The target was a DUF3168 domain-containing protein from Thermoactinomycetaceae, possibly just one domain of it: MINLKPQIKQALERNQELVSLLGGNRIYQLTAPNKTEFPRITYFELVNRDAGFADDQSISSHIMFQISIWSDEAKHLSLLGNQIDLSMKSLGFSRIFSTDFYEEDTQIFHRPMRYRKLEVL

The starting design was a 93-residue minibinder: MKVIIKNGEELIKFLEKKFGKPIEKNKSPEELIKALDGVKFEILDAFLEESSDSIAYINVALYNLDSSKEYFLVIRVKVEGDKYKITNAKIGQ

Co-folded model of the target and the binder:
Amino acid sequence: MINLKPQIKQALERNQELVSLLGGNRIYQLTAPNKTEFPRITYFELVNRDAGFADDQSISSHIMFQISIWSDEAKHLSLLGNQIDLSMKSLGFSRIFSTDFYEEDTQIFHRPMRYRKLEVL
Amino acid sequence: MKVIIKNGEELIKFLEKKFGKPIEKNKSPEELIKALDGVKFEILDAFLEESSDSIAYINVALYNLDSSKEYFLVIRVKVEGDKYKITNAKIGQ
């Protein structure tokens, strides 16, 4: 199966405005090592499956990633979100879902963002 | 292996098995999960992401077999001992 994780990591890390807004390379696959580090982003693959067929053979795949924003400041949701959109669009992904949570007990803002790409094989 | 569900209860049973803890839904936003009732969904995948020792998010991707559209579900849970308790949920398509 196609593995796009390295390309996503590189595209996010090479976005200088994103890294500047984060205050460093705070971009983690699956789980961040320090959950009190803000702002930060995490990413993971959620879907990688056959999508289209010609006769009995797969000719494309649906690939879905989630990029999650974690911040103690509300402004980071839109600022980081805009830069994540630019990086993911450069890889051919489209944003298909996003929502916001606020954790009142911990005062943490959380925005899961989901991106999908139809990869033609 | 495909996992097909027909309601929110079957979704919860799948998530309990996958993540190894009971999920209490009595005080959850059941109306959002109830939106899954009466339609066949394939569970594409689910991933639990911890925010802290006490809060986690279950990220679910669903495929509506009747409409051929993807549904997106994020369930916030409180971690209470050996169980999860749903405190919020957001759904989109």

The site lay mostly across the target's β-strands. It offered aromatic side chains (F44, W70, F97, F101) and other greasy ones (L46, V47, M64, I96), mixed with polar Q66, acidic E103 and the arginines R49, R114 and R116. The binder met this surface mainly with its own strands 2 to 5. All the structures and binding outcomes described here were computed rather than measured. Each trial modified the current lead, the best design up to that point, and was compared with it.

In the first trial, A61R and K90E together left the binder a far weaker one by prediction, and both were dropped. A61, on binder strand 3, had rested against the target's L46. K90, on strand 5, had lain along the target's T99 and F101 and hydrogen-bonded to the backbone of D100. The variant could not be placed reliably on the target, so its new contacts were unknown. Arginine may have been too large for the space alanine filled, and glutamate cannot donate a hydrogen bond as lysine does, but the two effects could not be separated.

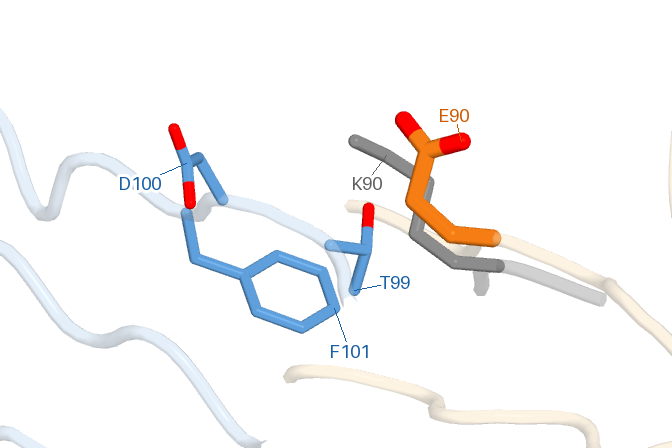
K90E with target residues T99, D100 and F101, showing the old side chain in gray, the new one in orange and the target's residues in blue. Throughout, dashed lines are the polar contacts of just the one model drawn; the discussion ignores those that don't recur across predictions.

N59G, in the second trial, was expected to weaken the complex and was not kept. The asparagine on strand 3 had sat against the target's F44 and Q66, hydrogen-bonding to the latter. Glycine only grazed the target's R114, and the binder's F72 lost its own contact with that arginine. Removing the side chain probably cost both packing and a polar partner for Q66, and glycine also tends to destabilize strands.

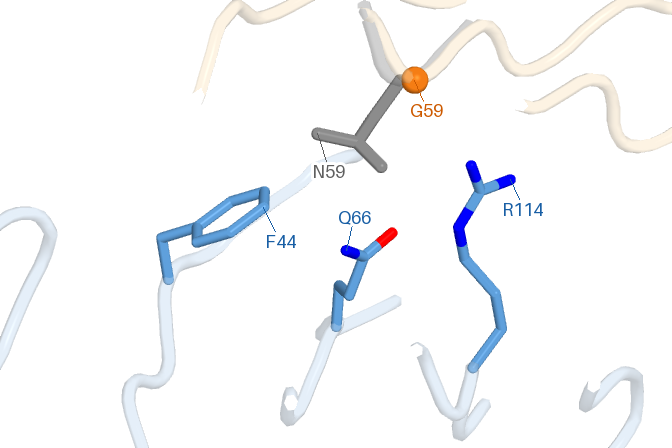
N59G with target residues F44, Q66 and R114.

Incorporating L73I in the third trial did not appreciably alter predicted affinity, so the lead stood. This strand 4 residue hydrogen-bonded to the target's R114 through its backbone, which isoleucine did just as leucine had.

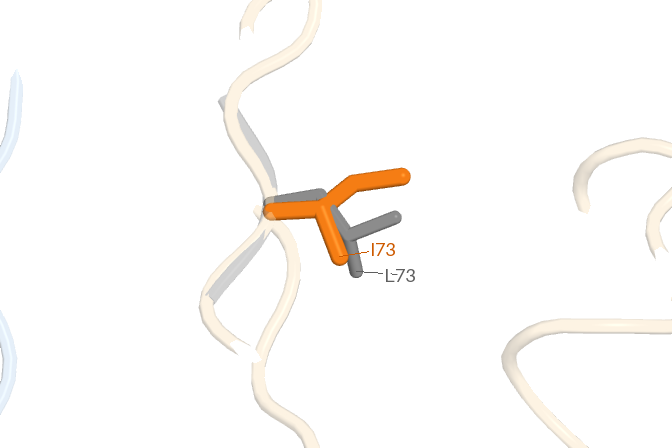
L73I, with no target residue close enough to be drawn.

The fourth trial modified the binder through Y57W and L73V, and its modelled affinity fell. Y57, on strand 3, had nestled among the target's W70, F101, H110 and E103, with a hydrogen bond to E103. Tryptophan kept the ring-bearing neighbors but lost E103 altogether. Elsewhere, the binder's E49 lost its hydrogen bond to the target's S68, while the binder's S51 gained a backbone bond to R40. Since V73 preserved the backbone link to R114, the missing tyrosine hydroxyl was the likelier cause, though it was not tested alone. Neither replacement was kept.

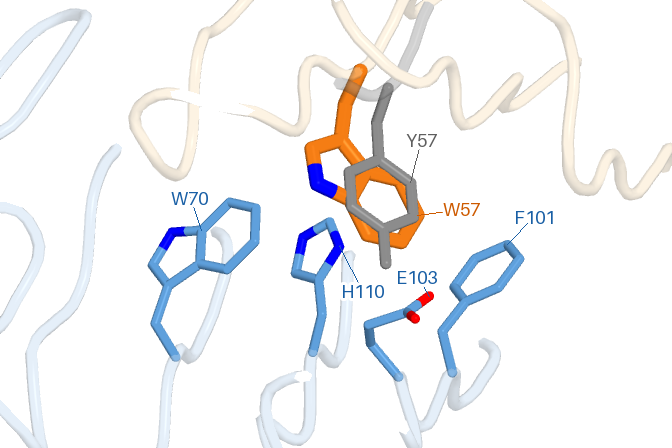
Y57W with target residues W70, F101, E103 and H110.

The predicted affinity conferred by F72H, in the fifth trial, exceeded that of the current lead. On strand 4, phenylalanine had packed against the target's M64, I96, F97 and R114. Histidine retained all of this and added a hydrogen bond to R114, while the binder's V74 gained contact with F97. A flat ring with a nitrogen able to accept a hydrogen bond seemed well suited to a greasy patch bordered by arginine. F72H was carried forward.

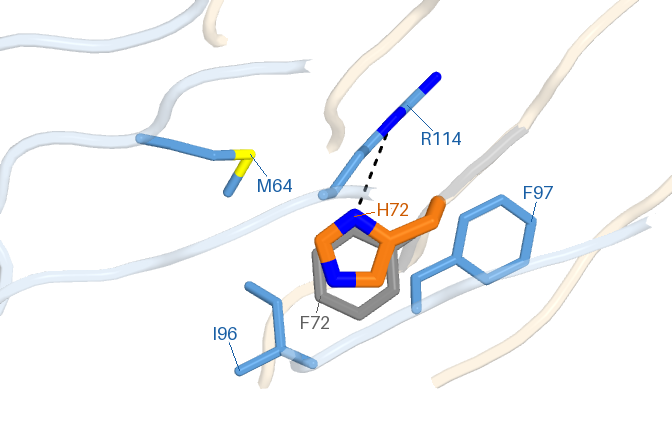
F72H with target residues M64, I96, F97 and R114.

In the sixth trial, F47E and A89Y left the binder a stronger one by prediction. On strand 2, glutamate lay against the target's L30 and F44 as phenylalanine had, presumably using the hydrocarbon part of its side chain. On strand 5, alanine had made no lasting contact, and tyrosine only brushed the target's F101. The binder's E49 also picked up contact with F44. These modest changes did not clearly explain the gain, and neither replacement could be credited alone. Both joined H72 in the current lead.

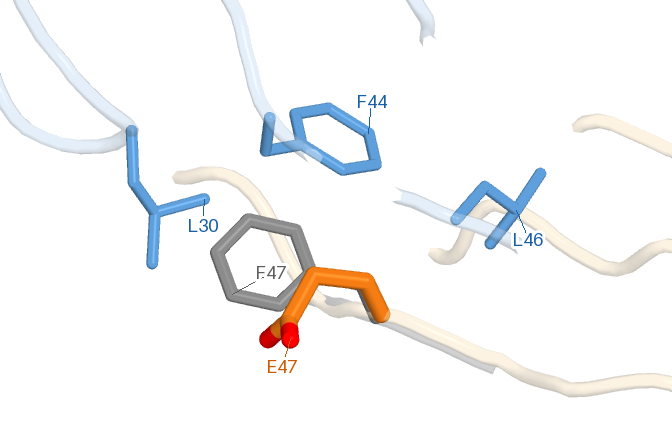
F47E with target residues L30, F44 and L46.

N64D with K83Y, the seventh trial, was expected to leave the complex essentially unchanged. These positions, on binder strands 3 and 5, had no consistent contact with the target before or after, so the altered charges had no evident partner. The lead stayed as it was.

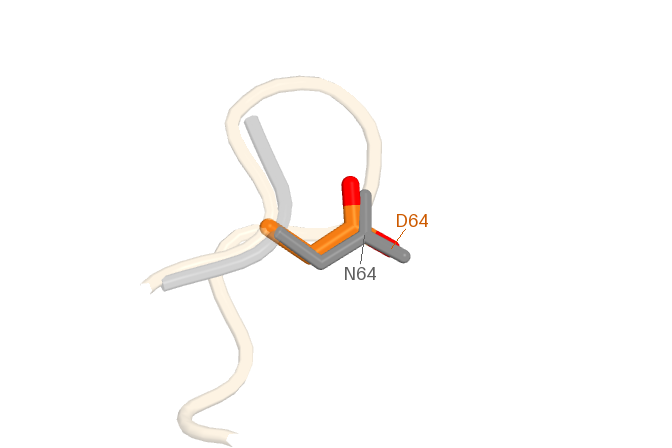
N64D, with no target residue close enough to be drawn.

Incorporating E42G and E47R in the eighth trial reduced predicted affinity, and the pair was discarded. E42, on binder strand 2, had formed a salt bridge with the target's R49, which glycine could not replace. R47 still packed against the target's L30 and F44, like the glutamate and phenylalanine before it. The broken salt bridge was the visible loss, but adding positive charge opposite an arginine-rich surface may also have hurt.

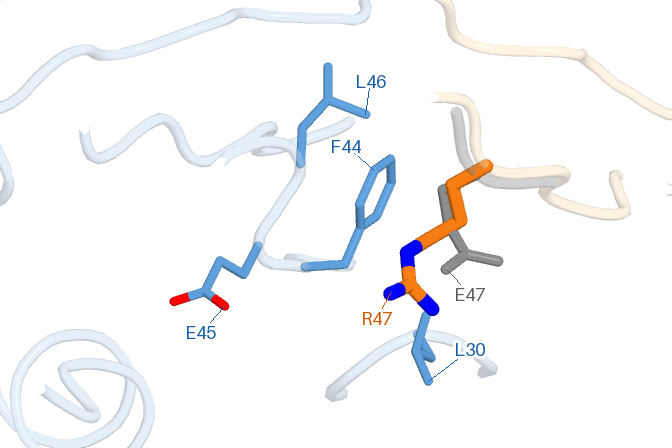
E47R with target residues L30, F44, E45 and L46.

The ninth trial changed the binder through F14Y and P22G, and its computed affinity held steady. Position 14 sat in helix 1 and position 22 in a loop, and neither engaged the target in either form. The replacements were not retained.

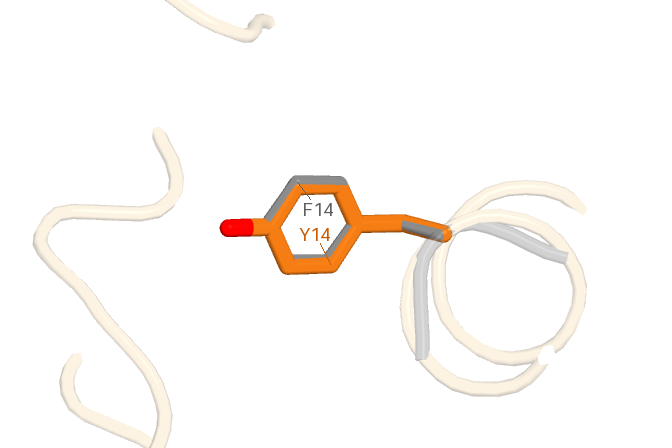
F14Y, with no target residue close enough to be drawn.

The modelled affinity conferred by R76M, in the tenth trial, roughly equaled that of the current lead. The arginine on strand 4 had hydrogen-bonded to the backbone of the target's Y102, whereas methionine leaned on F101. The binder's K78 gained a salt bridge to the target's D105, while the binder's E49 lost its bond to S68 and its A61 lost touch with M64. Gains and losses apparently canceled, and R76 stayed.

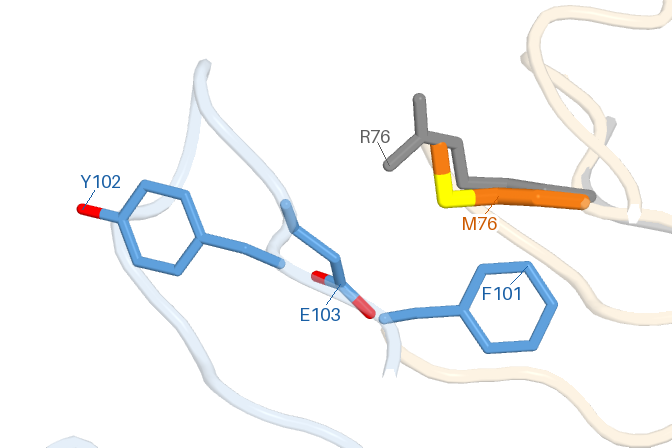
R76M with target residues F101, Y102 and E103.

K40N, the eleventh trial, left an equally good binder by prediction and was not adopted. Neither lysine nor asparagine at this loop position kept up any contact with the target.

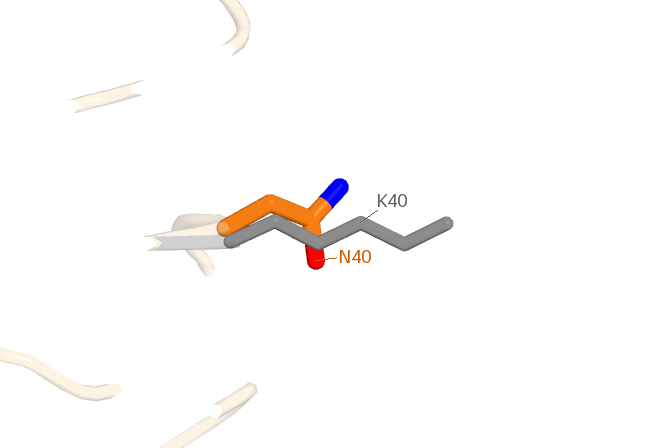
K40N, with no target residue close enough to be drawn.

In the twelfth trial, D37S was expected to make little difference to the complex. It removed a negative charge from a binder loop, at a position with no regular partner on the target before or after. The lead kept its aspartate.

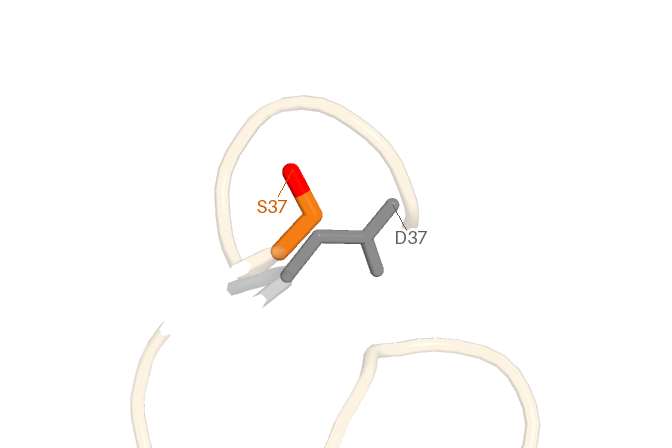
D37S, with no target residue close enough to be drawn.

Incorporating M1G and G20P in the thirteenth trial left predicted affinity about where it had been. Glycine loosens a backbone and proline stiffens it, but these positions, at the binder's N-terminus and in a loop, stayed out of the interface. Neither change was kept.

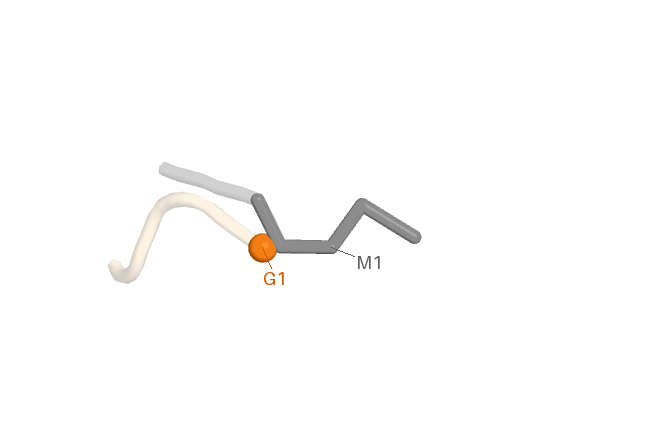
M1G, with no target residue close enough to be drawn.

The fourteenth trial modified the binder through Y63L, and its modelled affinity held level. Although position 63 shared strand 3 with the interface residues Y57 and N59, neither tyrosine nor leucine there settled against the target. The lead was unchanged.

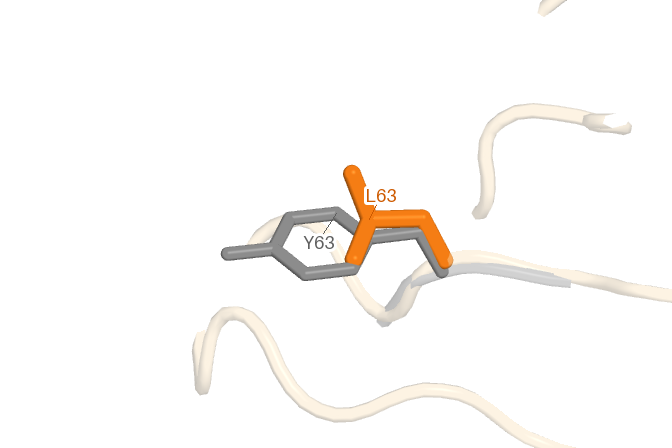
Y63L, with no target residue close enough to be drawn.

The computed affinity conferred by E50W, in the fifteenth trial, about matched that of the current lead. The glutamate on strand 2 had formed a salt bridge with K35 in a target loop, and tryptophan packed against the same lysine instead. Lysine offers both a charged tip and a hydrocarbon stem, so one kind of contact may have stood in for the other. E50 remained.

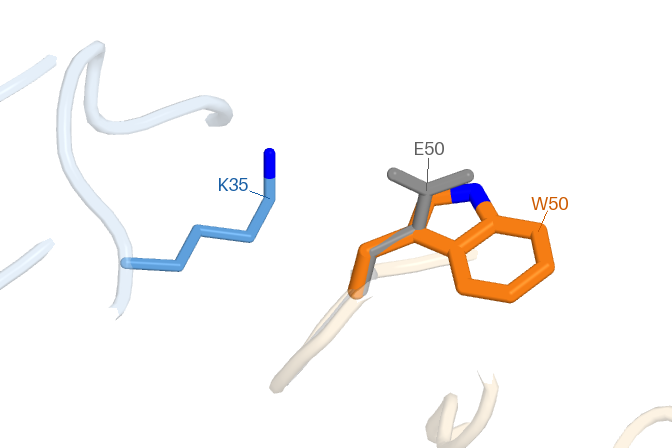
E50W with target residue K35.

In the sixteenth trial, E42D and H72L left the binder a weaker one by prediction, and both were set aside. Aspartate, though shorter than glutamate, preserved the salt bridge to the target's R49. Leucine still touched the target's M64, I96 and F97, but lost both the packing and the hydrogen bond that histidine had made with R114. That pointed to position 72 and agreed with the earlier gain from F72H, although a cost from the shorter acid could not be excluded.

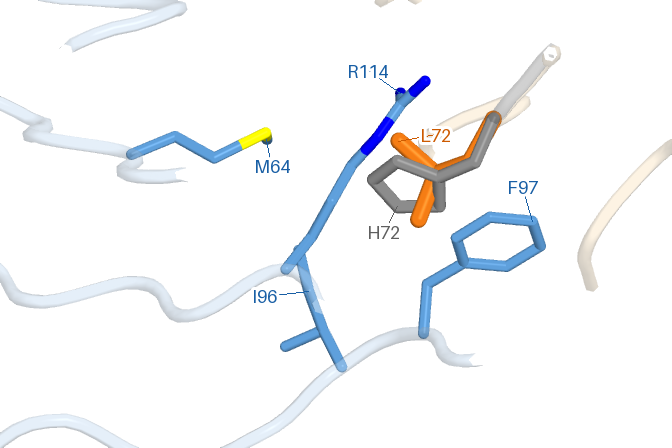
H72L with target residues M64, I96, F97 and R114.

S52D, the seventeenth trial, was expected to leave the complex about as stable as before. The serine, in a binder loop, had only skimmed the target's K35. Aspartate brought a negative charge near the target's E103, and the binder's D45 lost contact with L46. Both changes looked unfavorable, so the contacts did not explain the even result. The replacement was not taken up.

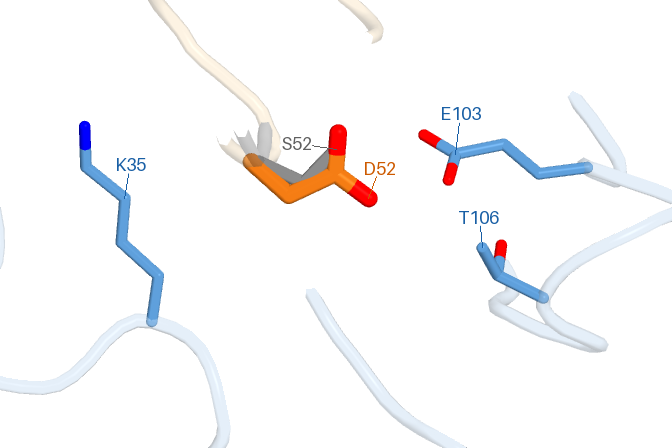
S52D with target residues K35, E103 and T106.

Incorporating L44Y in the eighteenth trial did not noticeably change predicted affinity. Tyrosine on strand 2 covered the target's V47 and R49 as leucine had, while the binder's A61 slipped away from M64. The larger ring seemed to fit without finding a new partner, and L44 stayed.

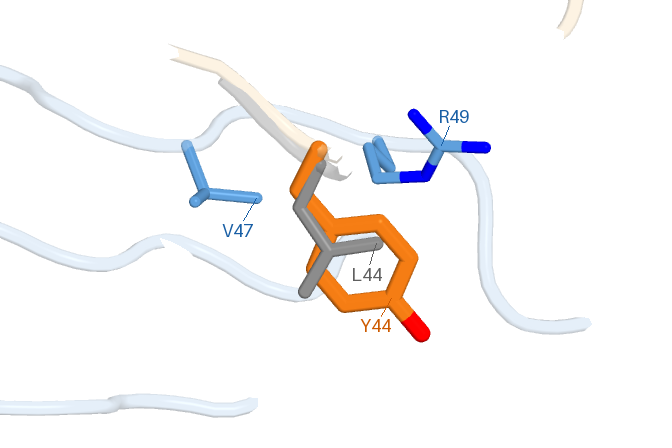
L44Y with target residues V47 and R49.

The nineteenth trial altered the binder through D66E and R76M, and its modelled affinity held steady. Loop position 66 had no stable target contact with either acid. M76 again exchanged the hydrogen bond to the target's Y102 backbone for packing on F101. As before, the binder's K78 paired with the target's D105 and its E49 let go of S68. The trade again appeared even, and the lead stood.

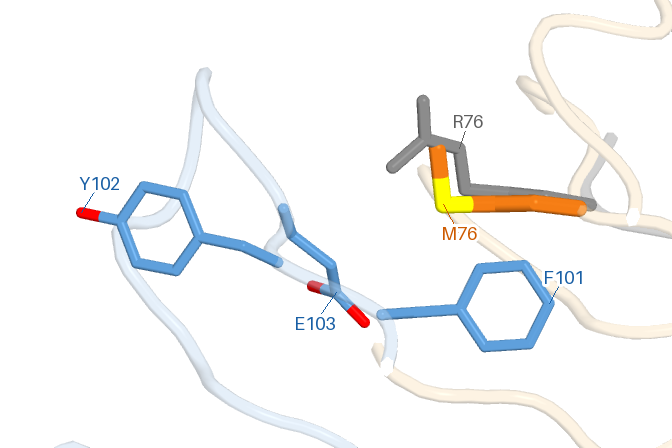
R76M with target residues F101, Y102 and E103.

The best design overall came from the sixth trial and carried F47E, F72H and A89Y. It was predicted to bind far better than the starting design, with a confidently modelled interface.

Its sequence was: MKVIIKNGEELIKFLEKKFGKPIEKNKSPEELIKALDGVKFEILDAELEESSDSIAYINVALYNLDSSKEYHLVIRVKVEGDKYKITNYKIGQ

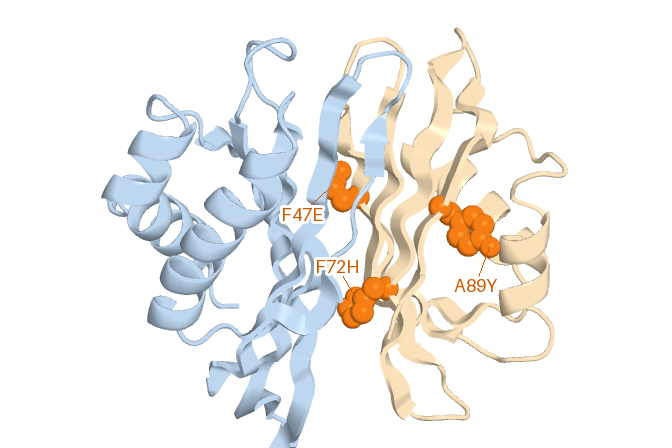
The whole final complex, with the target in pale blue, the binder in pale orange and the side chains that differ from the start as orange spheres.

Taken together, the predictions favored side chains that packed against the target while also satisfying a neighboring polar group. The clearest cases were histidine at binder position 72, between the target's M64, I96, F97 and R114, and asparagine at 59, against F44 and Q66. Tyrosine at 57, reaching E103 from among the target's rings, appeared to follow the same rule. The best design also held an acid at 42 facing R49, and E47 together with Y89. Its E49, E70 and V74, and its backbone bonds to R114 from positions 60 and 73, completed much of the interface, although most of these went untested.

The predictions allowed more freedom elsewhere: leucine or tyrosine at 44, glutamate or tryptophan at 50, leucine or isoleucine at 73, and arginine or methionine at 76. Changes confined to positions off the interface brought no gain. The predictions argued against glycine at 59 and, less directly because each came with a second replacement, against tryptophan at 57, leucine at 72, and glycine at 42 with arginine at 47. Most strongly, they favored keeping the small A61 and the basic K90 over arginine and glutamate at those positions.